# Redesigning a Minibinder Against ATP Synthase Subunit Delta

The target is ATP synthase subunit delta from a Dehalococcoidia bacterium.

Target sequence: MTPSARQGRIARRYAQAAFEVARERGQVDRWAAELERLVDLVEGTEAGAFLAAPQVPFEAKQEFVERTLAGFLPEVRNFVLLLVRRRRIKLLRRIFEEFGRLANDYRGVVVAEVTSAVPLEDADKAVIIRQLSELTGKRVILRTRVDPSILGGLIVRVGDKLIDGSVRTRLERLRETLIRG

Starting binder: SEREKKYAEAYEKAKKMKPEELIKEVNELIKKIEELEKEGKKEELARFFFILAIIIYALSKKKSPKVGSKLEKKLKKLMDKMDDFFYELISR

Predicted starting complex, target first:
């Protein structure tokens, strides 16, 4: 297993534990906001380096965290201190990203990626959102991109499912039928 | 990282120092921090605040540290400045 894949798995476990606490206490949105502010405090900064330095005593790091995060949820402070003690503060961005995915799933939200040959108008986006919401039973956040090479139609990715309604794909399937045929 | 190594080295060095040497380092750090505040160099200021935190922790673990009341007052003011500095970084 690659180091990046292992770090991703570890980050997912921490994010799941954090999300469980947040959900049980009805504080998912506040946790997400506080984790985002913590990423800004830690990532690429002197504060992050101080918290990550292995020879610096935990008690010195704890004092900094408790003073600086005094206005944060006690549970978020404790979570940060756990990461510091386990020498996992560098994973905080990955943990925040995984927490965000869990929060979206909990709220019944799904991201749909839509590729079109030409830019979609707002009316087109609204129709797509409504149809995907009916199909999935969830609230849809739409991400769009343009790829003229599909010639026309739409390619839609929702979770693990890919629905390829492009003109390119229809012509390719016809070609395959003629070759077999 | 190089930053992490500096903090680790700072603590390892401070652990071996006598209380008088640590107090001298604290006074030198106070002067450097005051200079950096005038220059507005935020990342350097943060670095010296963390080095100061390490030195103060190491001093607190020495037997019978003798810190004069004048230095104690300076340290209290500096700790308040550090709190304000990091509060602004974490606030909106």
């Amino acid at each position: 297993m690659t180091p990046s894949a292992r770090q991703g798995r570890i980050a997912r476990r921490y994010a799941q534990a954090a999300f469980e606490v947040a959900r049980e206490r009805g504080q998912v949105d506040r946790w997400a906001a506080e984790l985002e502010r913590l990423v800004d405090l830690v990532e690429g900064t002197e504060a992050g380096a101080f918290l990550a330095a292995p020879q610096v005593p935990f008690e010195a790091k704890q004092e900094f965290v408790e003073r600086t995060l005094a206005g944060f949820l006690p549970e978020v402070r404790n979570f940060v201190l756990l990461l510091v003690r386990r020498r996992r503060i560098k994973l905080l961005r990955r943990i925040f990203e995984e927490f965000g995915r869990l929060a979206n799933d909990y709220r019944g939200v799904v991201v749909a990626e839509v590729t079109s040959a030409v830019p979609l108008e707002d009316a087109d986006k609204a129709v797509i959102i409504r149809q995907l919401s009916e199909l999935t039973g969830k609230r849809v956040i739409l991400r769009t991109r343009v790829d003229p090479s599909i010639l026309g139609g739409l390619i839609v990715r929702v979770g693990d499912k890919l629905i390829d309604g492009s003109v390119r794909t229809r012509l390719e399937r016809l070609r395959e039928t003629l070759i077999r045929g | 990282s190089e930053r992490e190594k500096k903090y680790a080295e700072a603590y390892e060095k401070a652990k071996k120092m006598k209380p008088e040497e640590l107090i001298k380092e604290v006074n030198e750090l106070i002067k450097k921090i005051e200079e950096l505040e005038k220059e507005g160099k935020k990342e350097e200021l943060a670095r010296f605040f963390f080095i100061l935190a390490i030195i103060i922790y190491a001093l607190s673990k020495k037997k019978s540290p003798k810190v004069g009341s004048k230095l104690e007052k300076k340290l209290k003011k500096l700790m308040d400045k550090m709190d304000d500095f990091f509060y602004e970084l974490i606030s909106r």

The structures here are computer models and the effects are computed from them at the binding interface; nothing has been measured.

1. The starting design serves as the first template. Its Arg3, on helix 1, uses its side chain to hydrogen-bond to the backbone of the target's Gly44, forms a salt bridge with the target's Glu46 and rests against Glu46 and Ala49. What happens if a candidate carries the replacement R3K? Predicted binding is essentially unchanged, and the template stays as it is. Lys3 keeps the hydrogen bond and both packing contacts, but its salt bridge with Glu46 is absent from the model, as is the one from the binder's Arg47. Lysine keeps the positive charge beside an acidic residue, which may be why the swap is tolerated.

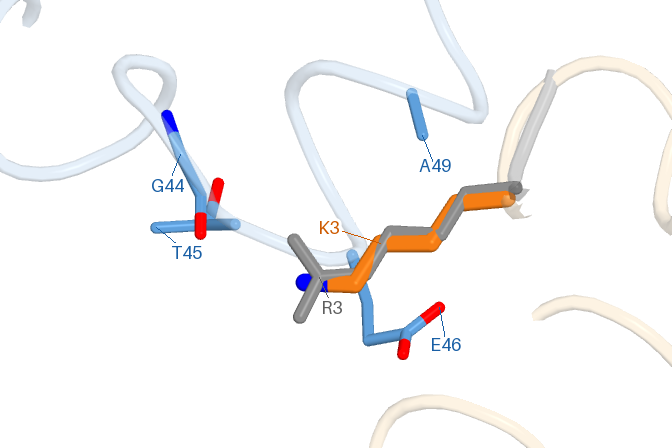
Close-up of R3K, with the old side chain in gray, the new one in orange and the target's Gly44, Thr45, Glu46 and Ala49 in blue. These views use one predicted model apiece and draw its polar contacts as dashes; a bond that most other predictions lack is treated as absent in the text.

2. On helix 4, the binder's Phe86 lies against the target's Phe64. Can a flexible, unbranched side chain do the same work, as in F86M? This candidate is predicted to bind worse, so Phe86 remains in the template. Met86 still touches Phe64, but elsewhere the binder's Ile90 loses its contact with the target's Leu69. One plausible reason is that methionine cannot offer the ring-to-ring contact available to two phenylalanines.

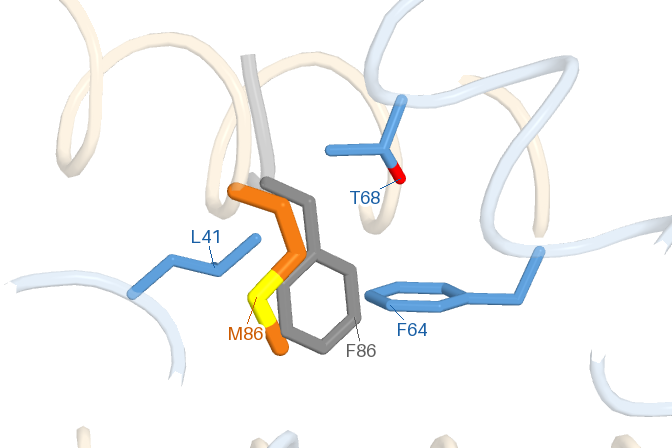
Close-up of F86M, with the target's Leu41, Phe64 and Thr68.

3. The binder has its own Phe50, in helix 3, which touches the target's Glu46, Ala47, Phe50 and Phe64. Does this spot favor the large ring or a smaller aliphatic side chain, as in F50L? The leucine candidate comes out ahead in the prediction and becomes the new template. Leu50 gives up Ala47 but keeps the other three contacts. Nearby, the binder's Met82 now reaches Phe64 and Asp83 lies against Arg67, while Ile90 loses its packing on Arg37 and Leu69. The smaller side chain may simply fit better among these neighbors.

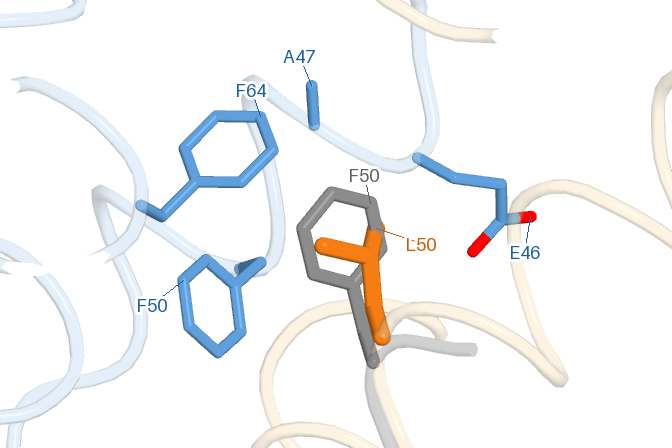
Close-up of F50L, with the target's Glu46, Ala47, Phe50 and Phe64.

4. Two tyrosines come next. Tyr7, on helix 1, hydrogen-bonds to the target's Glu46 and lies against Ala49 and Phe50; Tyr57, on helix 3, touches Pro57, Glu59 and Ala60. How does a candidate with both Y7Q and Y57F compare? It is predicted to destabilize the complex severely, and the template keeps both tyrosines. Gln7 retains the hydrogen bond to Glu46 and the contact with Phe50 but loses Ala49, while Phe57 keeps every contact that Tyr57 had. The loss of an aromatic ring at position 7 is a reasonable suspect, though the pair was tried together and the blame cannot be assigned.

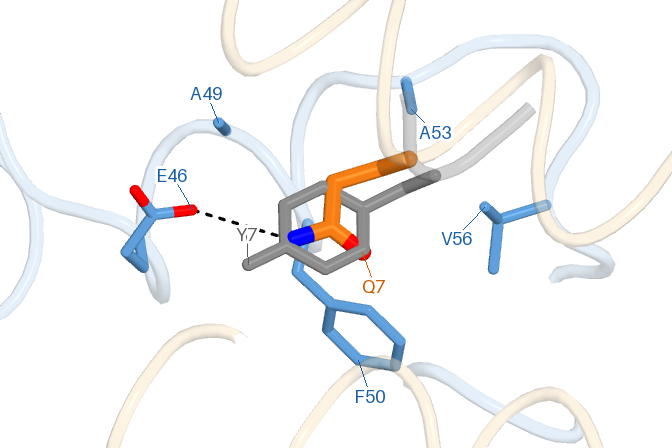
Close-up of Y7Q, with the target's Glu46, Ala49, Phe50, Ala53 and Val56.

5. Met79, on helix 4, rests against the target's Arg67. Would a branched side chain serve as well, as in M79L? In silico, this candidate performs about the same as the template, which is kept. Leu79 makes only marginal contact with Arg67, and Ile90 loses its touch on Thr68. The flat result suggests that the contact from position 79 contributes little.

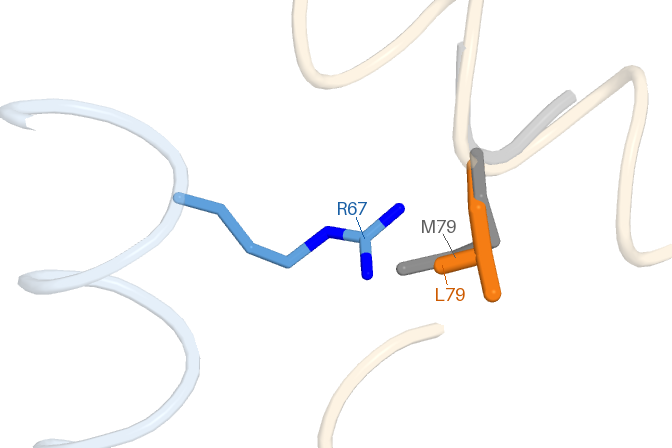
Close-up of M79L, with the target's Arg67.

6. Arg92 is the binder's last residue, in a loop with no lasting contact to the target. Could an aromatic side chain find something to hold there, as in R92Y? Predicted binding does not move appreciably, and Arg92 stays. Tyr92 settles on no target residue either, which fits the lack of effect.

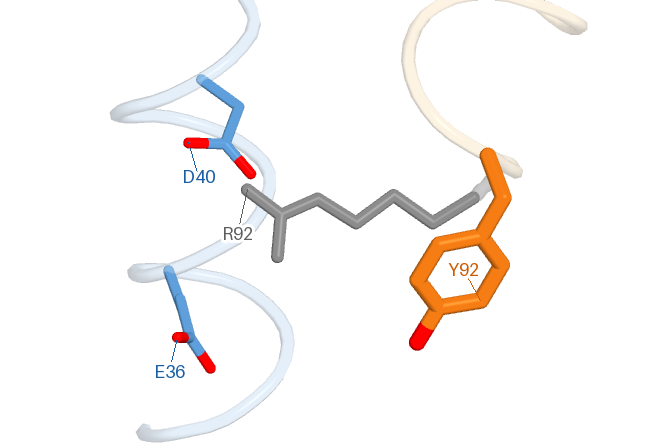
Close-up of R92Y, with the target's Glu36 and Asp40.

7. Ala8, on helix 1, touches the target's Gln55. Ile90, near the end of helix 4, hydrogen-bonds through its own backbone to Arg37 and packs against Leu41, Thr68 and Phe72. What does a candidate gain or lose with A8Y and I90M together? On balance, neither: it is predicted to bind about as well as the template, which carries on unaltered. Tyr8 adds a contact with Pro54. Met90 loses the backbone hydrogen bond and Thr68, but picks up packing on Arg37 and Leu69. Gains and losses may offset one another, but the pair does not reveal what each replacement does alone.

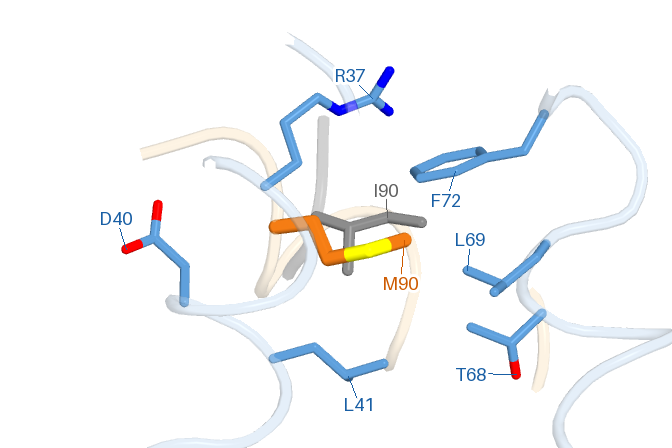
Close-up of I90M, with the target's Arg37, Leu41, Asp40, Thr68, Leu69 and Phe72.

8. Side by side on helix 3, Ala46 and Arg47 both lie against the target's Glu46, and Arg47 also forms a salt bridge with it. What if the candidate puts bulk at one position and almost nothing at the other, with A46L and R47G? It underperforms by a wide margin in silico, so the template retains Ala46 and Arg47. Leu46 still touches Glu46, but Gly47 hardly reaches it and the salt bridge is gone. A new salt bridge from the binder's Lys6 to Glu46 does not rescue the prediction. Losing the positive charge at 47 is a likely contributor, although the two replacements are not separated.

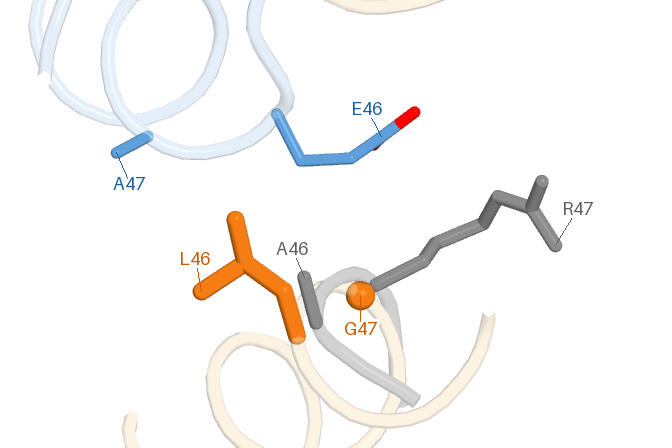
Close-up of A46L and R47G, with the target's Glu46 and Ala47.

9. Asp83, on helix 4, forms a salt bridge with the target's Arg67 and lies against it. Is its longer acidic relative just as good when Ile90 also becomes aromatic, in a candidate with D83E and I90F? The combination is predicted to bind worse, and neither replacement enters the template. Glu83 reproduces both contacts with Arg67. Phe90 keeps Leu41 and gains Leu69, but loses Thr68, Phe72 and the backbone hydrogen bond to Arg37. The contacts therefore point toward position 90, perhaps because the ring is too bulky there, without proving it.

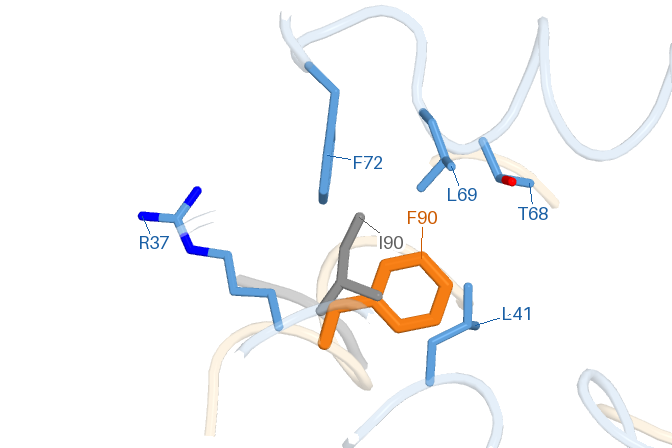
Close-up of I90F, with the target's Arg37, Leu41, Thr68, Leu69 and Phe72.

10. Glu12, on helix 1, touches the target's Gln55. Does reversing its charge matter, as in E12K? Predicted binding holds steady, and the template keeps Glu12. Lys12 makes the same contact with Gln55. Because glutamine is uncharged, either sign may be acceptable beside it.

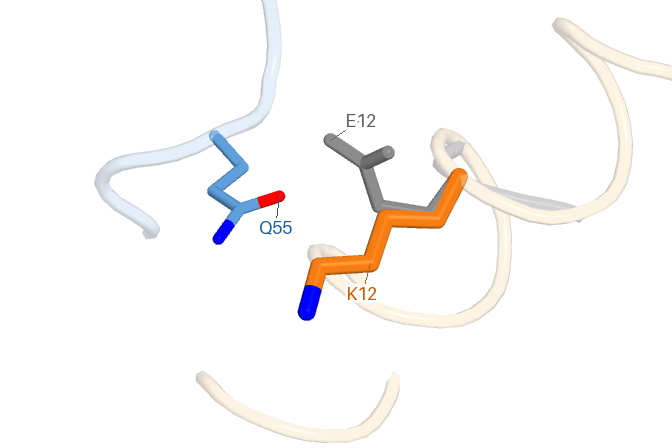
Close-up of E12K, with the target's Gln55.

11. Return to helix 1, where Arg3 and Tyr7 both engage the target's Glu46. What if the candidate moves the positive charge from one position to the other, with R3Q and Y7R? It falls far behind the template in the prediction, and both original residues stay. The model does not settle on a trustworthy placement for this variant, so its new contacts cannot be read. What is at stake is clear from the template: a salt bridge and a backbone hydrogen bond from Arg3, and a hydrogen bond and aromatic packing from Tyr7. Which loss matters more remains open.

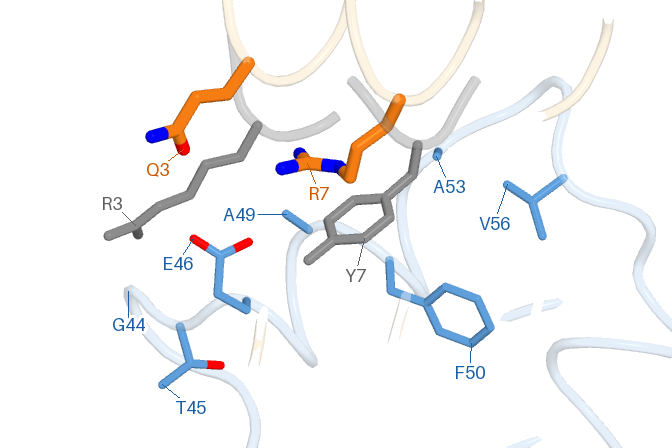
Close-up of R3Q and Y7R, laid onto the earlier design's pose, with the target's Gly44, Thr45, Glu46, Ala49, Phe50, Ala53 and Val56.

12. Position 79 on helix 4 faces the target's Arg67 once more. Does a ring improve on Met79, as in M79F? The candidate is computed to be level with the template, and Met79 is kept. Phe79 still lies against Arg67, and the binder's Arg92 gains a salt bridge with the target's Glu36, yet the prediction barely responds. This position appears tolerant of different hydrophobic shapes.

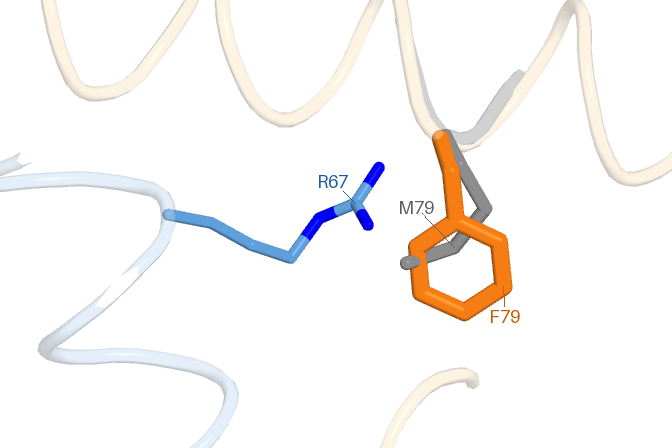
Close-up of M79F, with the target's Arg67.

13. Tyr57, on helix 3, rests against the target's Pro57, Glu59 and Ala60. How much does its ring matter when it is replaced alone, as in Y57M? Very little, by this prediction: the candidate matches the template, which retains Tyr57. Met57 loses Pro57 but keeps Glu59 and Ala60, while the binder's Ile54 gains a contact with Val56. A flexible hydrophobic side chain seems sufficient here.

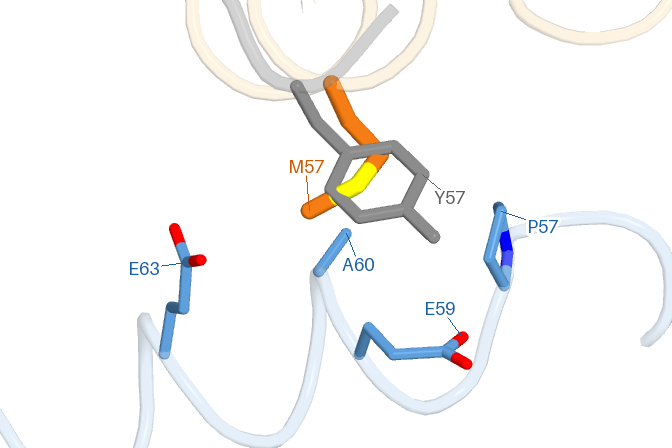
Close-up of Y57M, with the target's Pro57, Glu59, Ala60 and Glu63.

14. Suppose Tyr7 becomes purely aliphatic while Ile90 takes the largest aromatic side chain. Where does a candidate with Y7L and I90W land? Far below the template in predicted binding, so both replacements are dropped. Leu7 still touches the target's Ala49 and Phe50 but loses the hydrogen bond to Glu46. Trp90 keeps Leu41, Thr68 and Phe72 and adds Leu69, but the backbone hydrogen bond to Arg37 disappears. Lost polar contacts may explain the drop, though the pair leaves their shares unknown.

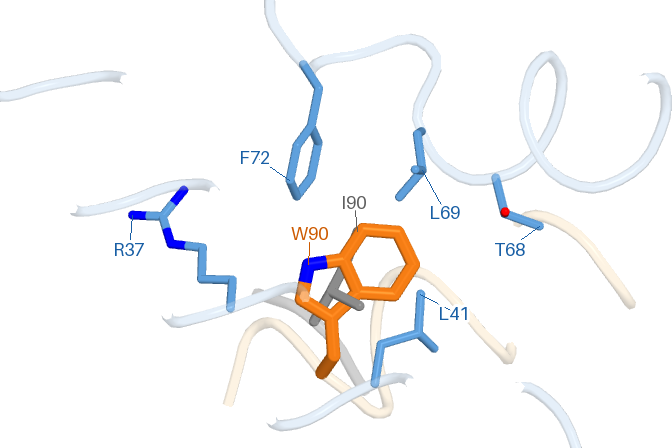
Close-up of I90W, with the target's Arg37, Leu41, Thr68, Leu69 and Phe72.

15. Ala8, on helix 1, touches the target's Gln55, while the binder's Ala53, on helix 3, has no steady partner. What follows from a polar side chain at the first and a larger hydrophobic one at the second, with A8N and A53L? The candidate is predicted to stabilize the complex relative to the template, and both replacements are carried forward. Asn8 hydrogen-bonds through its side chain to the backbone of Gln55 and also touches the target's Ala53. Leu53 now reaches Phe64, although Met82 loses that residue. Each replacement adds a suitable contact, polar in one case and hydrophobic in the other, but their separate contributions are unknown.

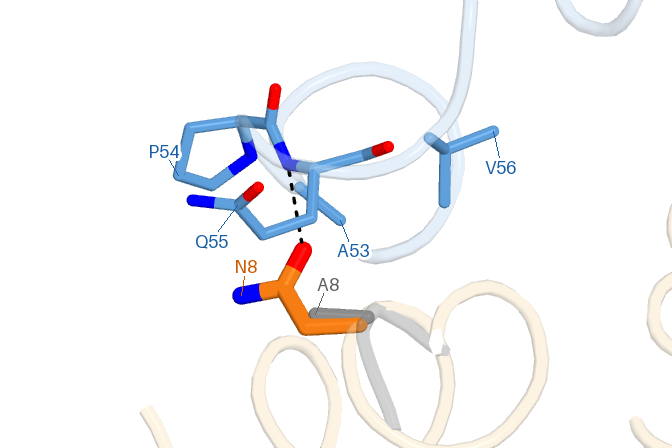
Close-up of A8N, with the target's Ala53, Pro54, Gln55 and Val56.

16. Glu20, on helix 2, has no steady contact with the target. Does turning its charge positive have any effect, as in E20K? The prediction shows no meaningful change, and the template keeps Glu20. Lys20 finds no partner either, consistent with a position away from the interface.

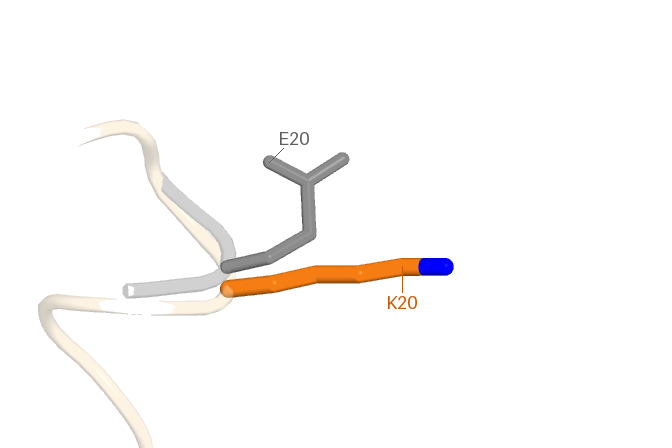
Close-up of E20K, where no target residue is close enough to be drawn.

The best design is therefore the template from the fifteenth trial, which carries F50L, A8N and A53L. It is predicted to bind far better than the starting design.

Final binder: SEREKKYNEAYEKAKKMKPEELIKEVNELIKKIEELEKEGKKEELARFFLILLIIIYALSKKKSPKVGSKLEKKLKKLMDKMDDFFYELISR

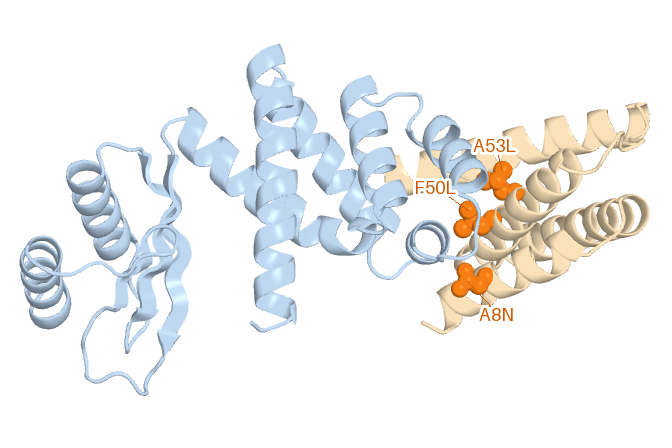
The whole final complex, with the target in pale blue, the binder in pale orange and the side chains that differ from the start as orange spheres.

What does this target want from a binder? The predictions favor positive charge facing its Glu46: arginine at binder position 47 and arginine or lysine at position 3. Position 7 is best left as tyrosine, which combines a ring with a hydrogen bond to Glu46; glutamine, arginine and leucine all came with large predicted losses, though always alongside another replacement. At position 8, asparagine can reach the backbone of Gln55.

Around the target's Phe50 and Phe64, the binder needs well-fitted hydrophobic side chains. Leucine at position 50 is favored over phenylalanine, phenylalanine at 86 over methionine, and leucine at 53 belongs to a favorable pair. Farther along helix 4, an acidic residue at 83 suits Arg67, and isoleucine at 90 is the safe choice: methionine was tolerated in a pair, while phenylalanine and tryptophan appeared only in pairs predicted to be worse.

Positions 12, 20, 57, 79 and 92 tolerated the single replacements tried, so they offer little predicted leverage. The main things to avoid are removing the charge at 47, giving up Tyr7 and forcing a large ring into position 90, with the caution that none of these was tested alone.